Designing a nanobody against ribosome hibernation promoting factor

A glutamate flanked by a tyrosine and a lysine marks the helical site on this target, ribosome hibernation promoting factor from the Bacteroidota/Chlorobiota group. Every structure and binding effect described here is computed rather than measured.

Target sequence: MNVQVTARRFKAHDSLREYAQNEVSKLERYFDNIIGADVILSFEKPRDSVKTAEISLSVYSKKIIAKESSDDFIKSIDLAVAKLERQLNRYKSKKRDKKRSSSKVLV

Starting nanobody: ELQLVESGGGLVQAGGSLTVSCAASGFYFPVRVMGWSRQAPGKERELVAYIDSDGDMYYEDTVKGRFTISRDNAKNTLYLQMNSLKPEDTAMYYCARLGQIPLFVLYWGQGTQVTVSG

Co-folded model of the target and the binder:
């Protein structure tokens, strides 16, 4: 999957860009038809405490978007990714038992 | 730098108890599904227990009623309390960060050895 990370109006540290790339790339484990992803990292200039991650997944016939804001980019990315995970799984399942019984470990 | 560091393993007599812990860093721990896997000698790694961000818990049938998973989101720490230990519980125990659904192990640590004698 091709992941594009954009930091708007600031220079994101390499470790932050790598984190976003790695976490978003793992979404391919849930859904084979993700063509690509765009990650936009931003914050309002006078309010550095509001750090936003907007993640857009291009899926075969549609686009799935999650946007989360917090005081930390890592937290905002993780919240957005968790939201996307739930959206991808709702489409694949009528009823999902949250108490999953699988014993198989996949890498 | 994402890290999962297990501790608390050791040698214990059958029927005994032991708690293993996992210190997590480098990600927002409260939103993640966390779990414990184990690997006994010559066997495949198996998921033992997990706890989601809502606090809902799952246990493999062979440990249900004996093991308790818990998390402390303020300390970014995952626990596994193991009671009534049996020799067949002897394994390397791994802290795991899971994908939400379907369950996949996305990351795991180096493990902590639990050996049950008798």
């Amino acid at each position: 999957m091709n992941v594009q990370v954009t930091a708007r109006r600031f220079k994101a540290h390499d470790s932050l860009r790598e984190y976003a790339q790695n976490e978003v790339s793992k979404l391919e484990r849930y859904f084979d038809n993700i063509i690509g992803a765009d990650v936009i990292l931003s914050f309002e200039k006078p309010r550095d405490s509001v750090k936003t991650a907007e993640i857009s997944l291009s899926v075969y016939s549609k686009k799935i978007i999650a946007k989360e804001s917090s005081d930390d980019f890592i937290k905002s990315i993780d919240l957005a990714v968790a939201k996307l995970e739930r959206q991808l799984n709702r489409y694949k399942s009528k009823k999902r038992d949250k108490k999953r019984s699988s014993s198989k470990v996949l890498v | 730098e994402l890290q999962l560091v297990e501790s608390g393993g050791g040698l214990v007599q059958a029927g005994g108890s032991l708690t293993v812990s996992c210190a997590a860093s480098g990600f927002y721990f409260p939103v993640r599904v966390m779990g414990w896997s184990r690997q006994a000698p010559g066997k495949e790694r198996e998921l033992v227990a997990y706890i989601d961000s809502d606090g809902d818990m799952y246990y493999e049938d062979t440990v249900k009623g004996r093991f308790t998973i818990s998390r402390d989101n303020a300390k970014n720490t995952l626990y596994l309390q193991m009671n009534s230990l049996k020799p067949e519980d002897t394994a390397m125990y791994y802290c795991a960060r899971l994908g939400q659904i379907p369950l996949f192990v996305l990351y795991w640590g180096q493990g902590t050895q639990v050996t049950v004698s008798g």

Numbering runs sequentially along each chain, with no antibody scheme. That glutamate is target E23, and it pairs with binder R32 in the CDR1 loop and R97 in CDR3. Each trial makes one or two swaps in the reference, the best design so far, and is compared with it.

1. Q: How does binding shift, if at all, with Y50Q and D54Y? A: Predicted binding holds level, so the reference stays. Neither CDR2 position has a steady target contact beforehand. Afterward Q50 still has none, and Y54 only grazes target R86.

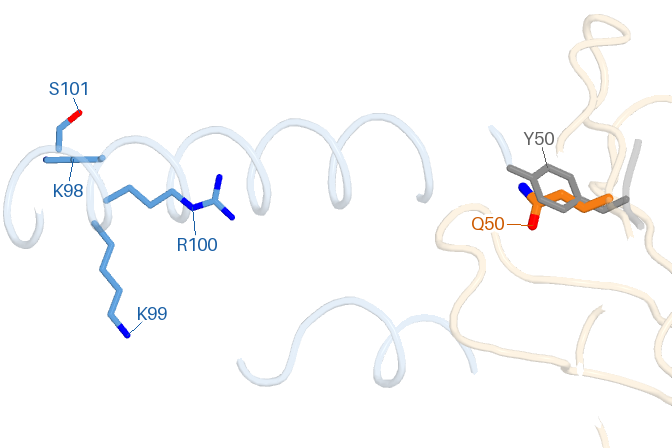
Y50Q with target K98, K99, R100 and S101, showing the old side chain in gray, the new in orange and target residues in blue. In every panel, a dashed line is a polar contact in that particular model; the description keeps to bonds found in a majority of the models.

2. Q: Does R97E improve recognition of the target? A: No, predicted recognition worsens, and the swap is dropped. Binder R97 forms a salt bridge with target E23, whereas the variant has no reliable modelled placement. Setting one acid opposite another plausibly turns attraction into repulsion.

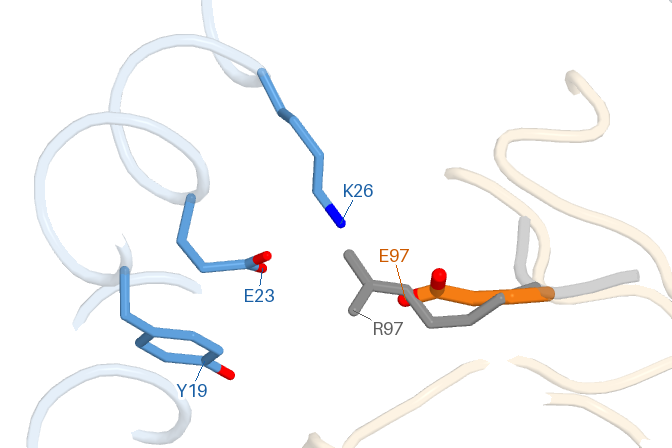
R97E with target Y19, E23 and K26.

3. Q: Could G99N boost binding? A: No, it is predicted to reduce binding, so glycine stays. This CDR3 residue only brushes target Y30, and the variant cannot be placed confidently. Contacts do not explain the loss, though the loop may need glycine's small size or flexibility.

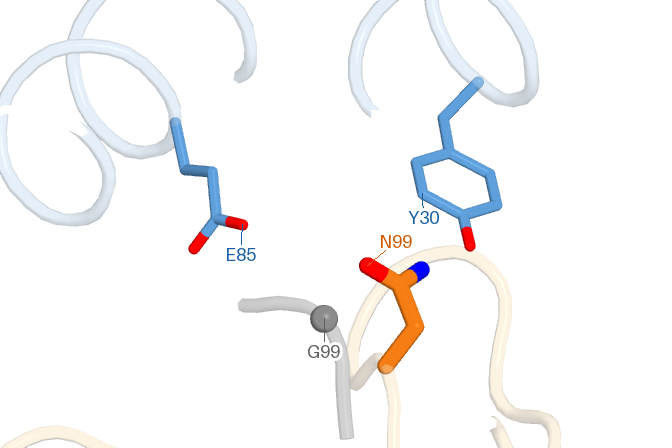
G99N with target Y30 and E85.

4. Q: Does the variant with L103I and L106A lose affinity? A: No, computed affinity is preserved, and the reference stands. In CDR3, position 103 gives up a faint contact with target K104. Position 106 keeps target K26 but loses R29, while binder F104 gains packing against target Y30. Neither leucine seems essential.

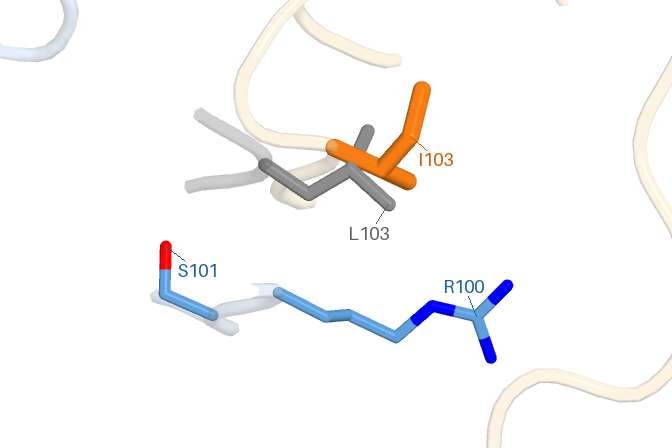
L103I with target R100 and S101.

5. Q: What does R97K do to affinity? A: Nothing meaningful in the prediction, so arginine stays. Lysine keeps the salt bridge to target E23, suggesting that positive charge is what matters, although it sits near the like charge of target K26. Elsewhere new contacts form, while binder R32 loses its links to target E23 and D78.

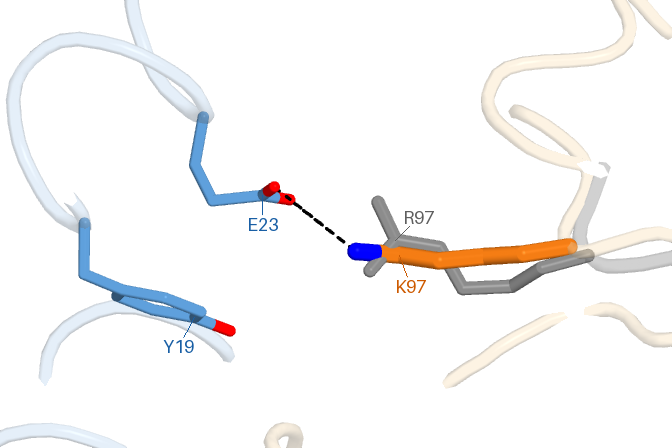
R97K with target Y19 and E23.

6. Q: How does binding shift with Y28F and Y50F? A: Predicted binding shifts downward, and both are dropped. In CDR1, Y28 rests against target K75, D78 and L79, with a backbone hydrogen bond to D78; the variant's placement is uncertain. Since binder Y50 lacks steady contacts, losing the Y28 hydroxyl is the likelier cause, but neither swap is tested alone.

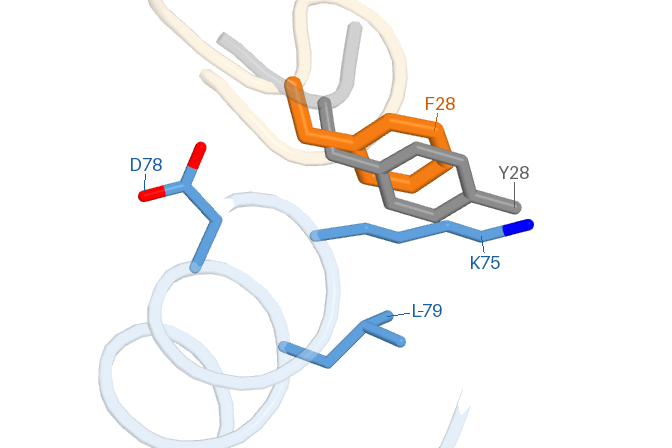
Y28F with target K75, D78 and L79.

7. Q: Does L106D improve recognition? A: No, modelled recognition is unaffected, and the reference stands. The aspartate still lies against target K26 but loses leucine's contact with R29. The binder moves, its F104 meeting target Y30 and its R32 losing salt bridges to target D78 and E85.

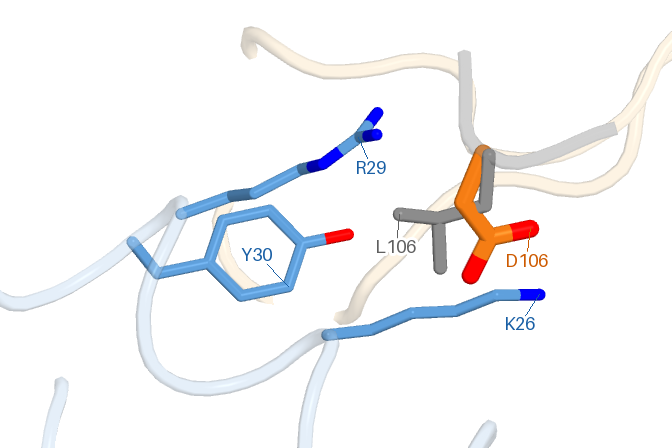
L106D with target K26, R29 and Y30.

8. Q: Could R32K boost binding? A: Yes, it is predicted to, and this variant becomes the reference. Arginine pairs with target E23, D78 and E85, while lysine keeps the first two. The binder repositions, bringing its Q100 against target E85. The more compact charged group may fit better between E23 and D78.

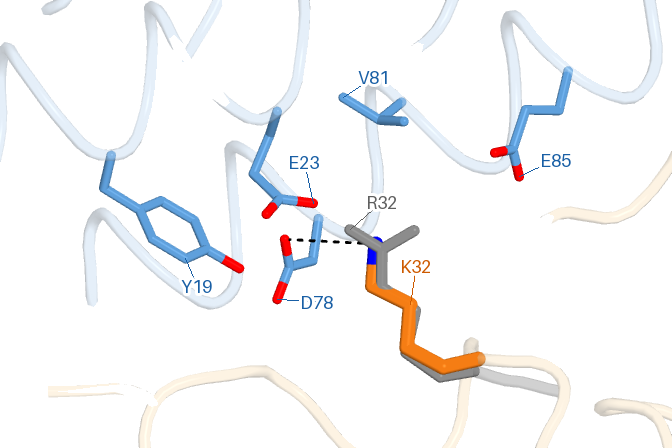
R32K with target Y19, E23, D78, V81 and E85.

9. Q: Does the variant with K32Q and R97M lose affinity? A: Yes, predicted affinity falls sharply, and both are dropped. Binder K32 pairs with target E23 and D78, and binder R97 with E23. Neutral side chains cannot form these salt bridges, which probably explains why no convincing complex emerges, though each swap's share is unknown.

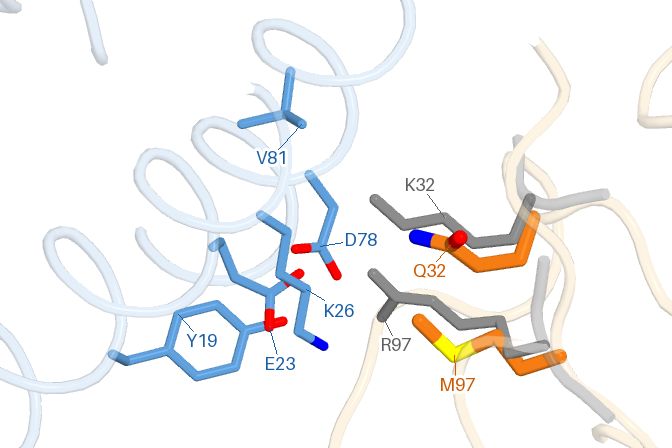
K32Q and R97M with target Y19, E23, K26 and D78.

10. Q: What do Y58N and L106D do to affinity? A: They raise predicted affinity, and both join the reference. Position 58 in CDR2 has no steady contact either way, and position 106 stays against target K26. The binder shifts, its Q100 leaving target E85 and its Y107 losing a hydrogen bond to target E23. These contacts do not explain the gain. L106D alone is neutral in trial 7, so Y58N, the presence of K32 or their combination may matter.

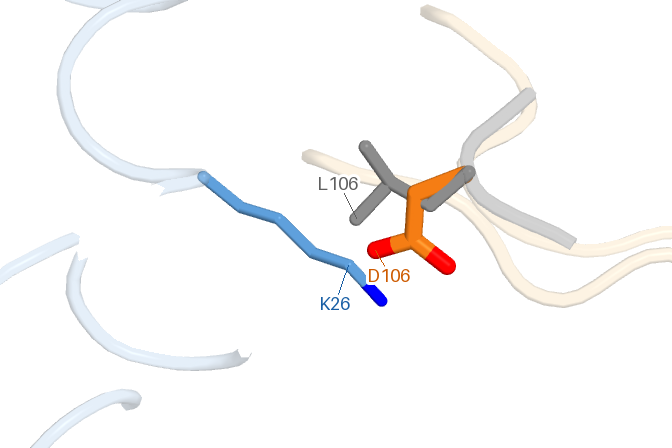
L106D with target K26.

11. Q: How does binding shift with V33Y? A: Computed binding stays about level, so valine remains. Neither side chain at this CDR1 position steadily engages the target. Binder Q100 regains target E85, while binder K32 loses its packing against target D78.

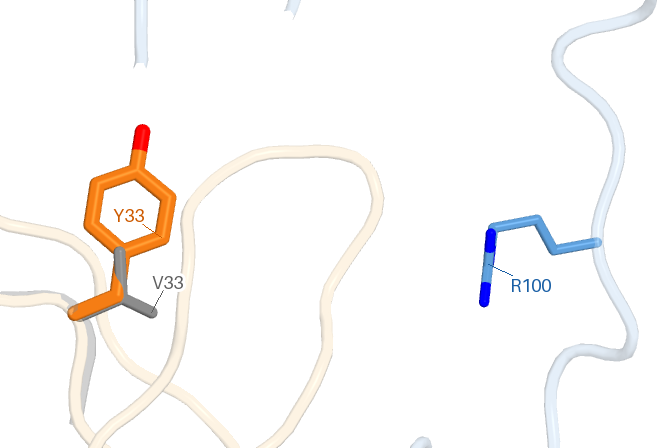
V33Y with target R100.

12. Q: Does Y28K improve recognition? A: No, predicted recognition worsens greatly, and tyrosine stays. Its ring lies across target K75, D78 and L79, whereas the lysine variant finds no dependable placement. A flexible, charged chain probably cannot replace that broad surface, and target K75 may repel it.

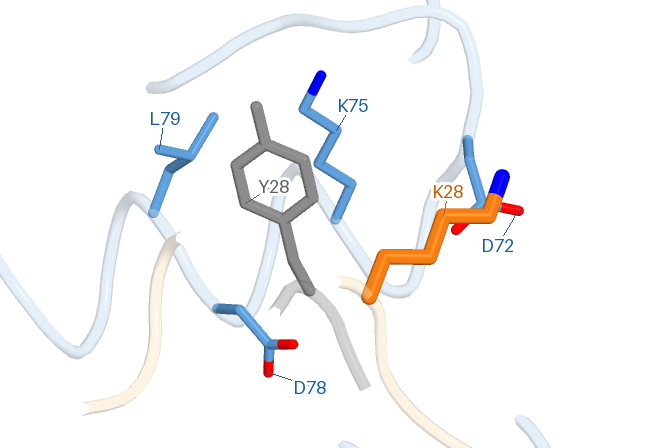
Y28K with target D72, K75, D78 and L79.

13. Q: Could P30A with F104Y boost binding? A: No, the pair reduces modelled binding and is dropped. Position 30 in CDR1 has no steady contact either way. In CDR3, position 104 keeps target R29 and Y30 but loses target L106. That loss, or a loop loosened by removing proline, could be responsible.

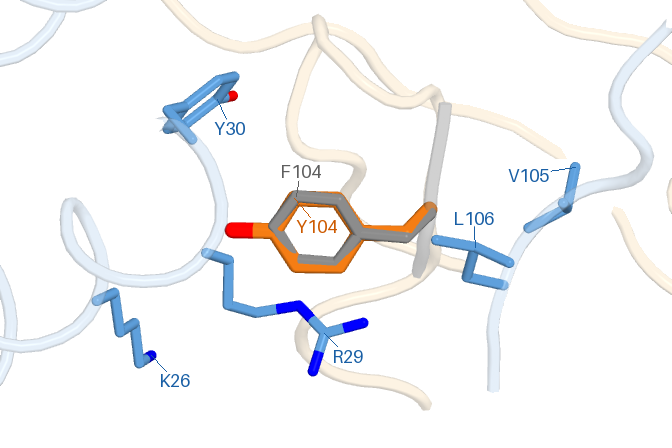
F104Y with target K26, R29, Y30 and L106.

14. Q: Does the variant with V31K and L103Q lose affinity? A: Yes, the predicted loss is large, and neither swap is kept. In CDR1, V31 nestles against target D78, L79 and A82, while binder L103 only skims target K104 and L106. The variant cannot be placed reliably. A long, charged chain on that partly nonpolar patch is the likelier problem, though it is not isolated.

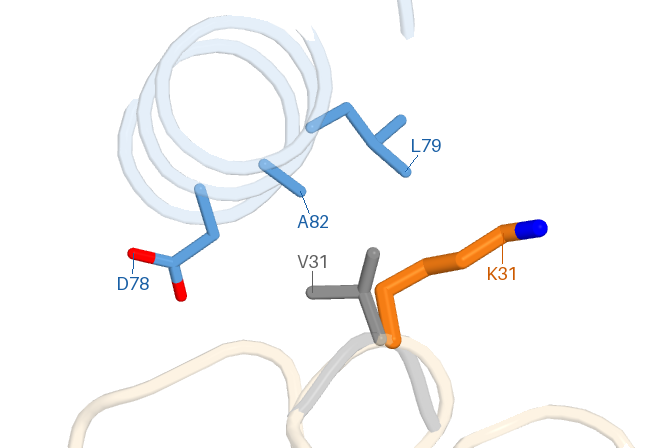
V31K with target D78, L79 and A82.

15. Q: What do G99R and V105P do to affinity? A: They lower computed affinity, so the reference stands. Where glycine makes only light contact, R99 presses against target K26 and Y30 and pairs with E85. Proline, however, loses the backbone hydrogen bond between binder V105 and target L106, and just grazes target V107. That loss, or strain in CDR3 from either swap, may outweigh the new contacts.

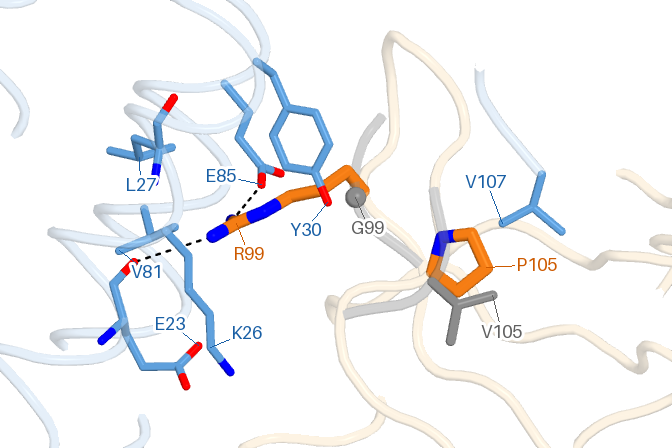
G99R and V105P with target K26, Y30, E85 and V107.

16. Q: How does binding shift with Q100F and I101W? A: It is predicted to stay level, and neither is carried forward. In CDR3, position 100 keeps its backbone hydrogen bond to target Y30. Position 101 keeps target N89 and adds target R100, so the extra bulk brings contact without evident benefit.

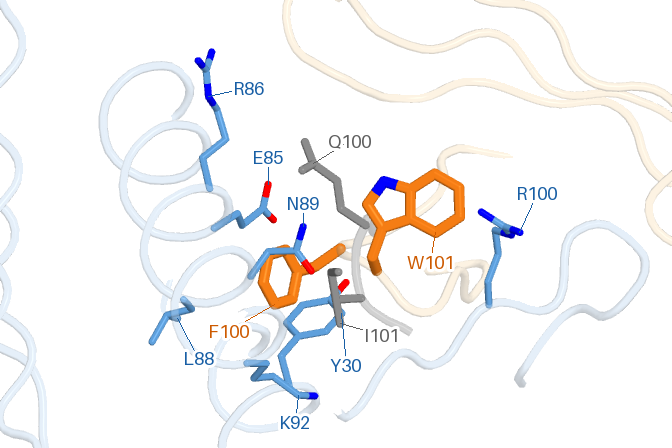
Q100F and I101W with target Y30, E85, N89 and R100.

17. Q: Do I101D and F104T improve recognition? A: Yes, predicted recognition improves, and both enter the reference. Position 101 trades packing against target N89 for light contact with Y30, N89 and K92. Position 104, formerly against target R29, Y30 and L106, now only brushes R29. Meanwhile binder D106 gains a salt bridge to target R29, binder Y107 regains its hydrogen bond to target E23, and binder R97 is no longer close to target K26. The polar swaps may together let CDR3 settle with better-matched charges.

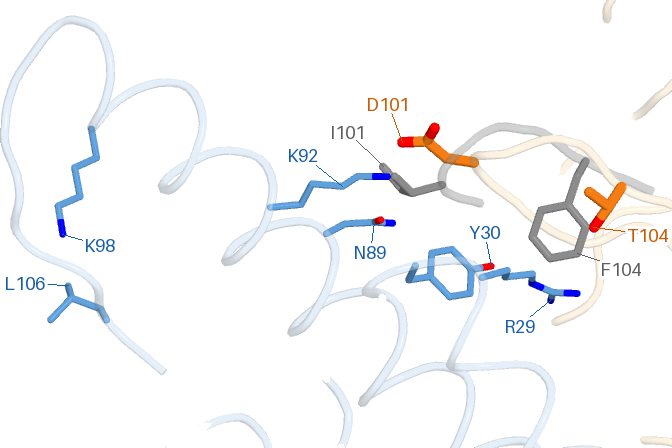
I101D and F104T with target R29, Y30, N89 and K92.

18. Q: Could Y28Q with R97H boost binding? A: No, predicted binding falls steeply, and both are dropped. The swaps remove the ring lying on target K75, D78 and L79 and put a mostly neutral histidine in place of a partner for target E23. No trustworthy placement results, and either change could contribute.

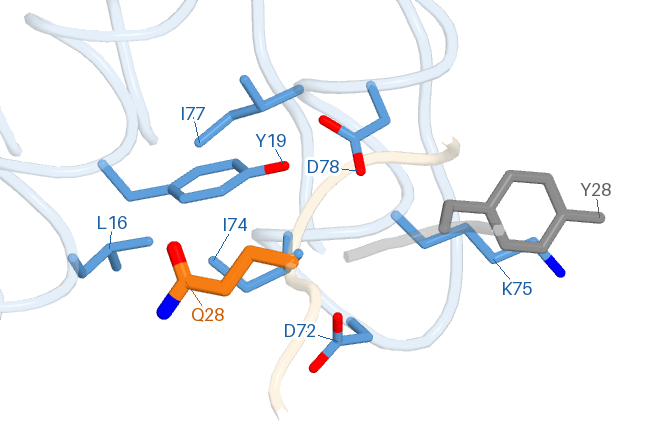
Y28Q laid onto the earlier design's pose, with target Y19, I74, K75 and D78.

The best design overall comes from trial 17 and carries R32K, Y58N, I101D, F104T and L106D. Its predicted binding is far better than the start's, and its interface is modelled confidently.

Final sequence: ELQLVESGGGLVQAGGSLTVSCAASGFYFPVKVMGWSRQAPGKERELVAYIDSDGDMNYEDTVKGRFTISRDNAKNTLYLQMNSLKPEDTAMYYCARLGQDPLTVDYWGQGTQVTVSG

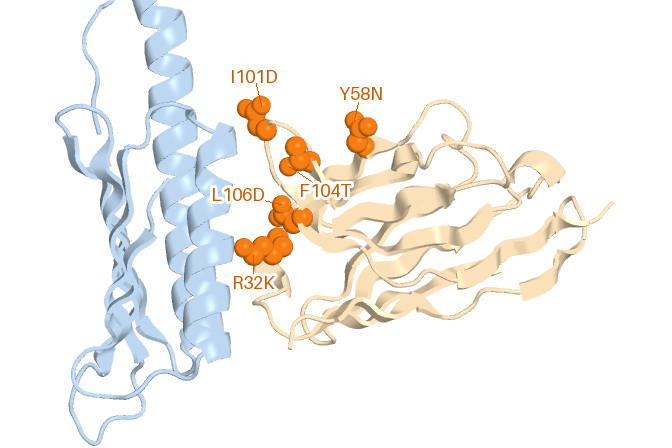
The final complex, with the target pale blue, the binder pale orange and side chains that differ from the start as orange spheres.

The predictions favor positive charges facing the target's acids: lysine at binder position 32 for target E23 and D78, and arginine or lysine at 97 for E23. They also favor tyrosine at 28 and a small nonpolar residue such as valine at 31, covering the target helix from K75 to A82. Binder F27 on target Y19 and binder Y107 on target E23 and K26 add contacts, though neither is varied.

In CDR3, the predictions favor glycine at 99 and the polar combination of D101, T104 and D106, with D106 meeting target K26 and R29. They argue against neutralizing the charges at 32 and 97 together, reversing the charge at 97 or replacing Y28. Less certainly, because these swaps come with others, they also argue against lysine at 31 and proline at 105.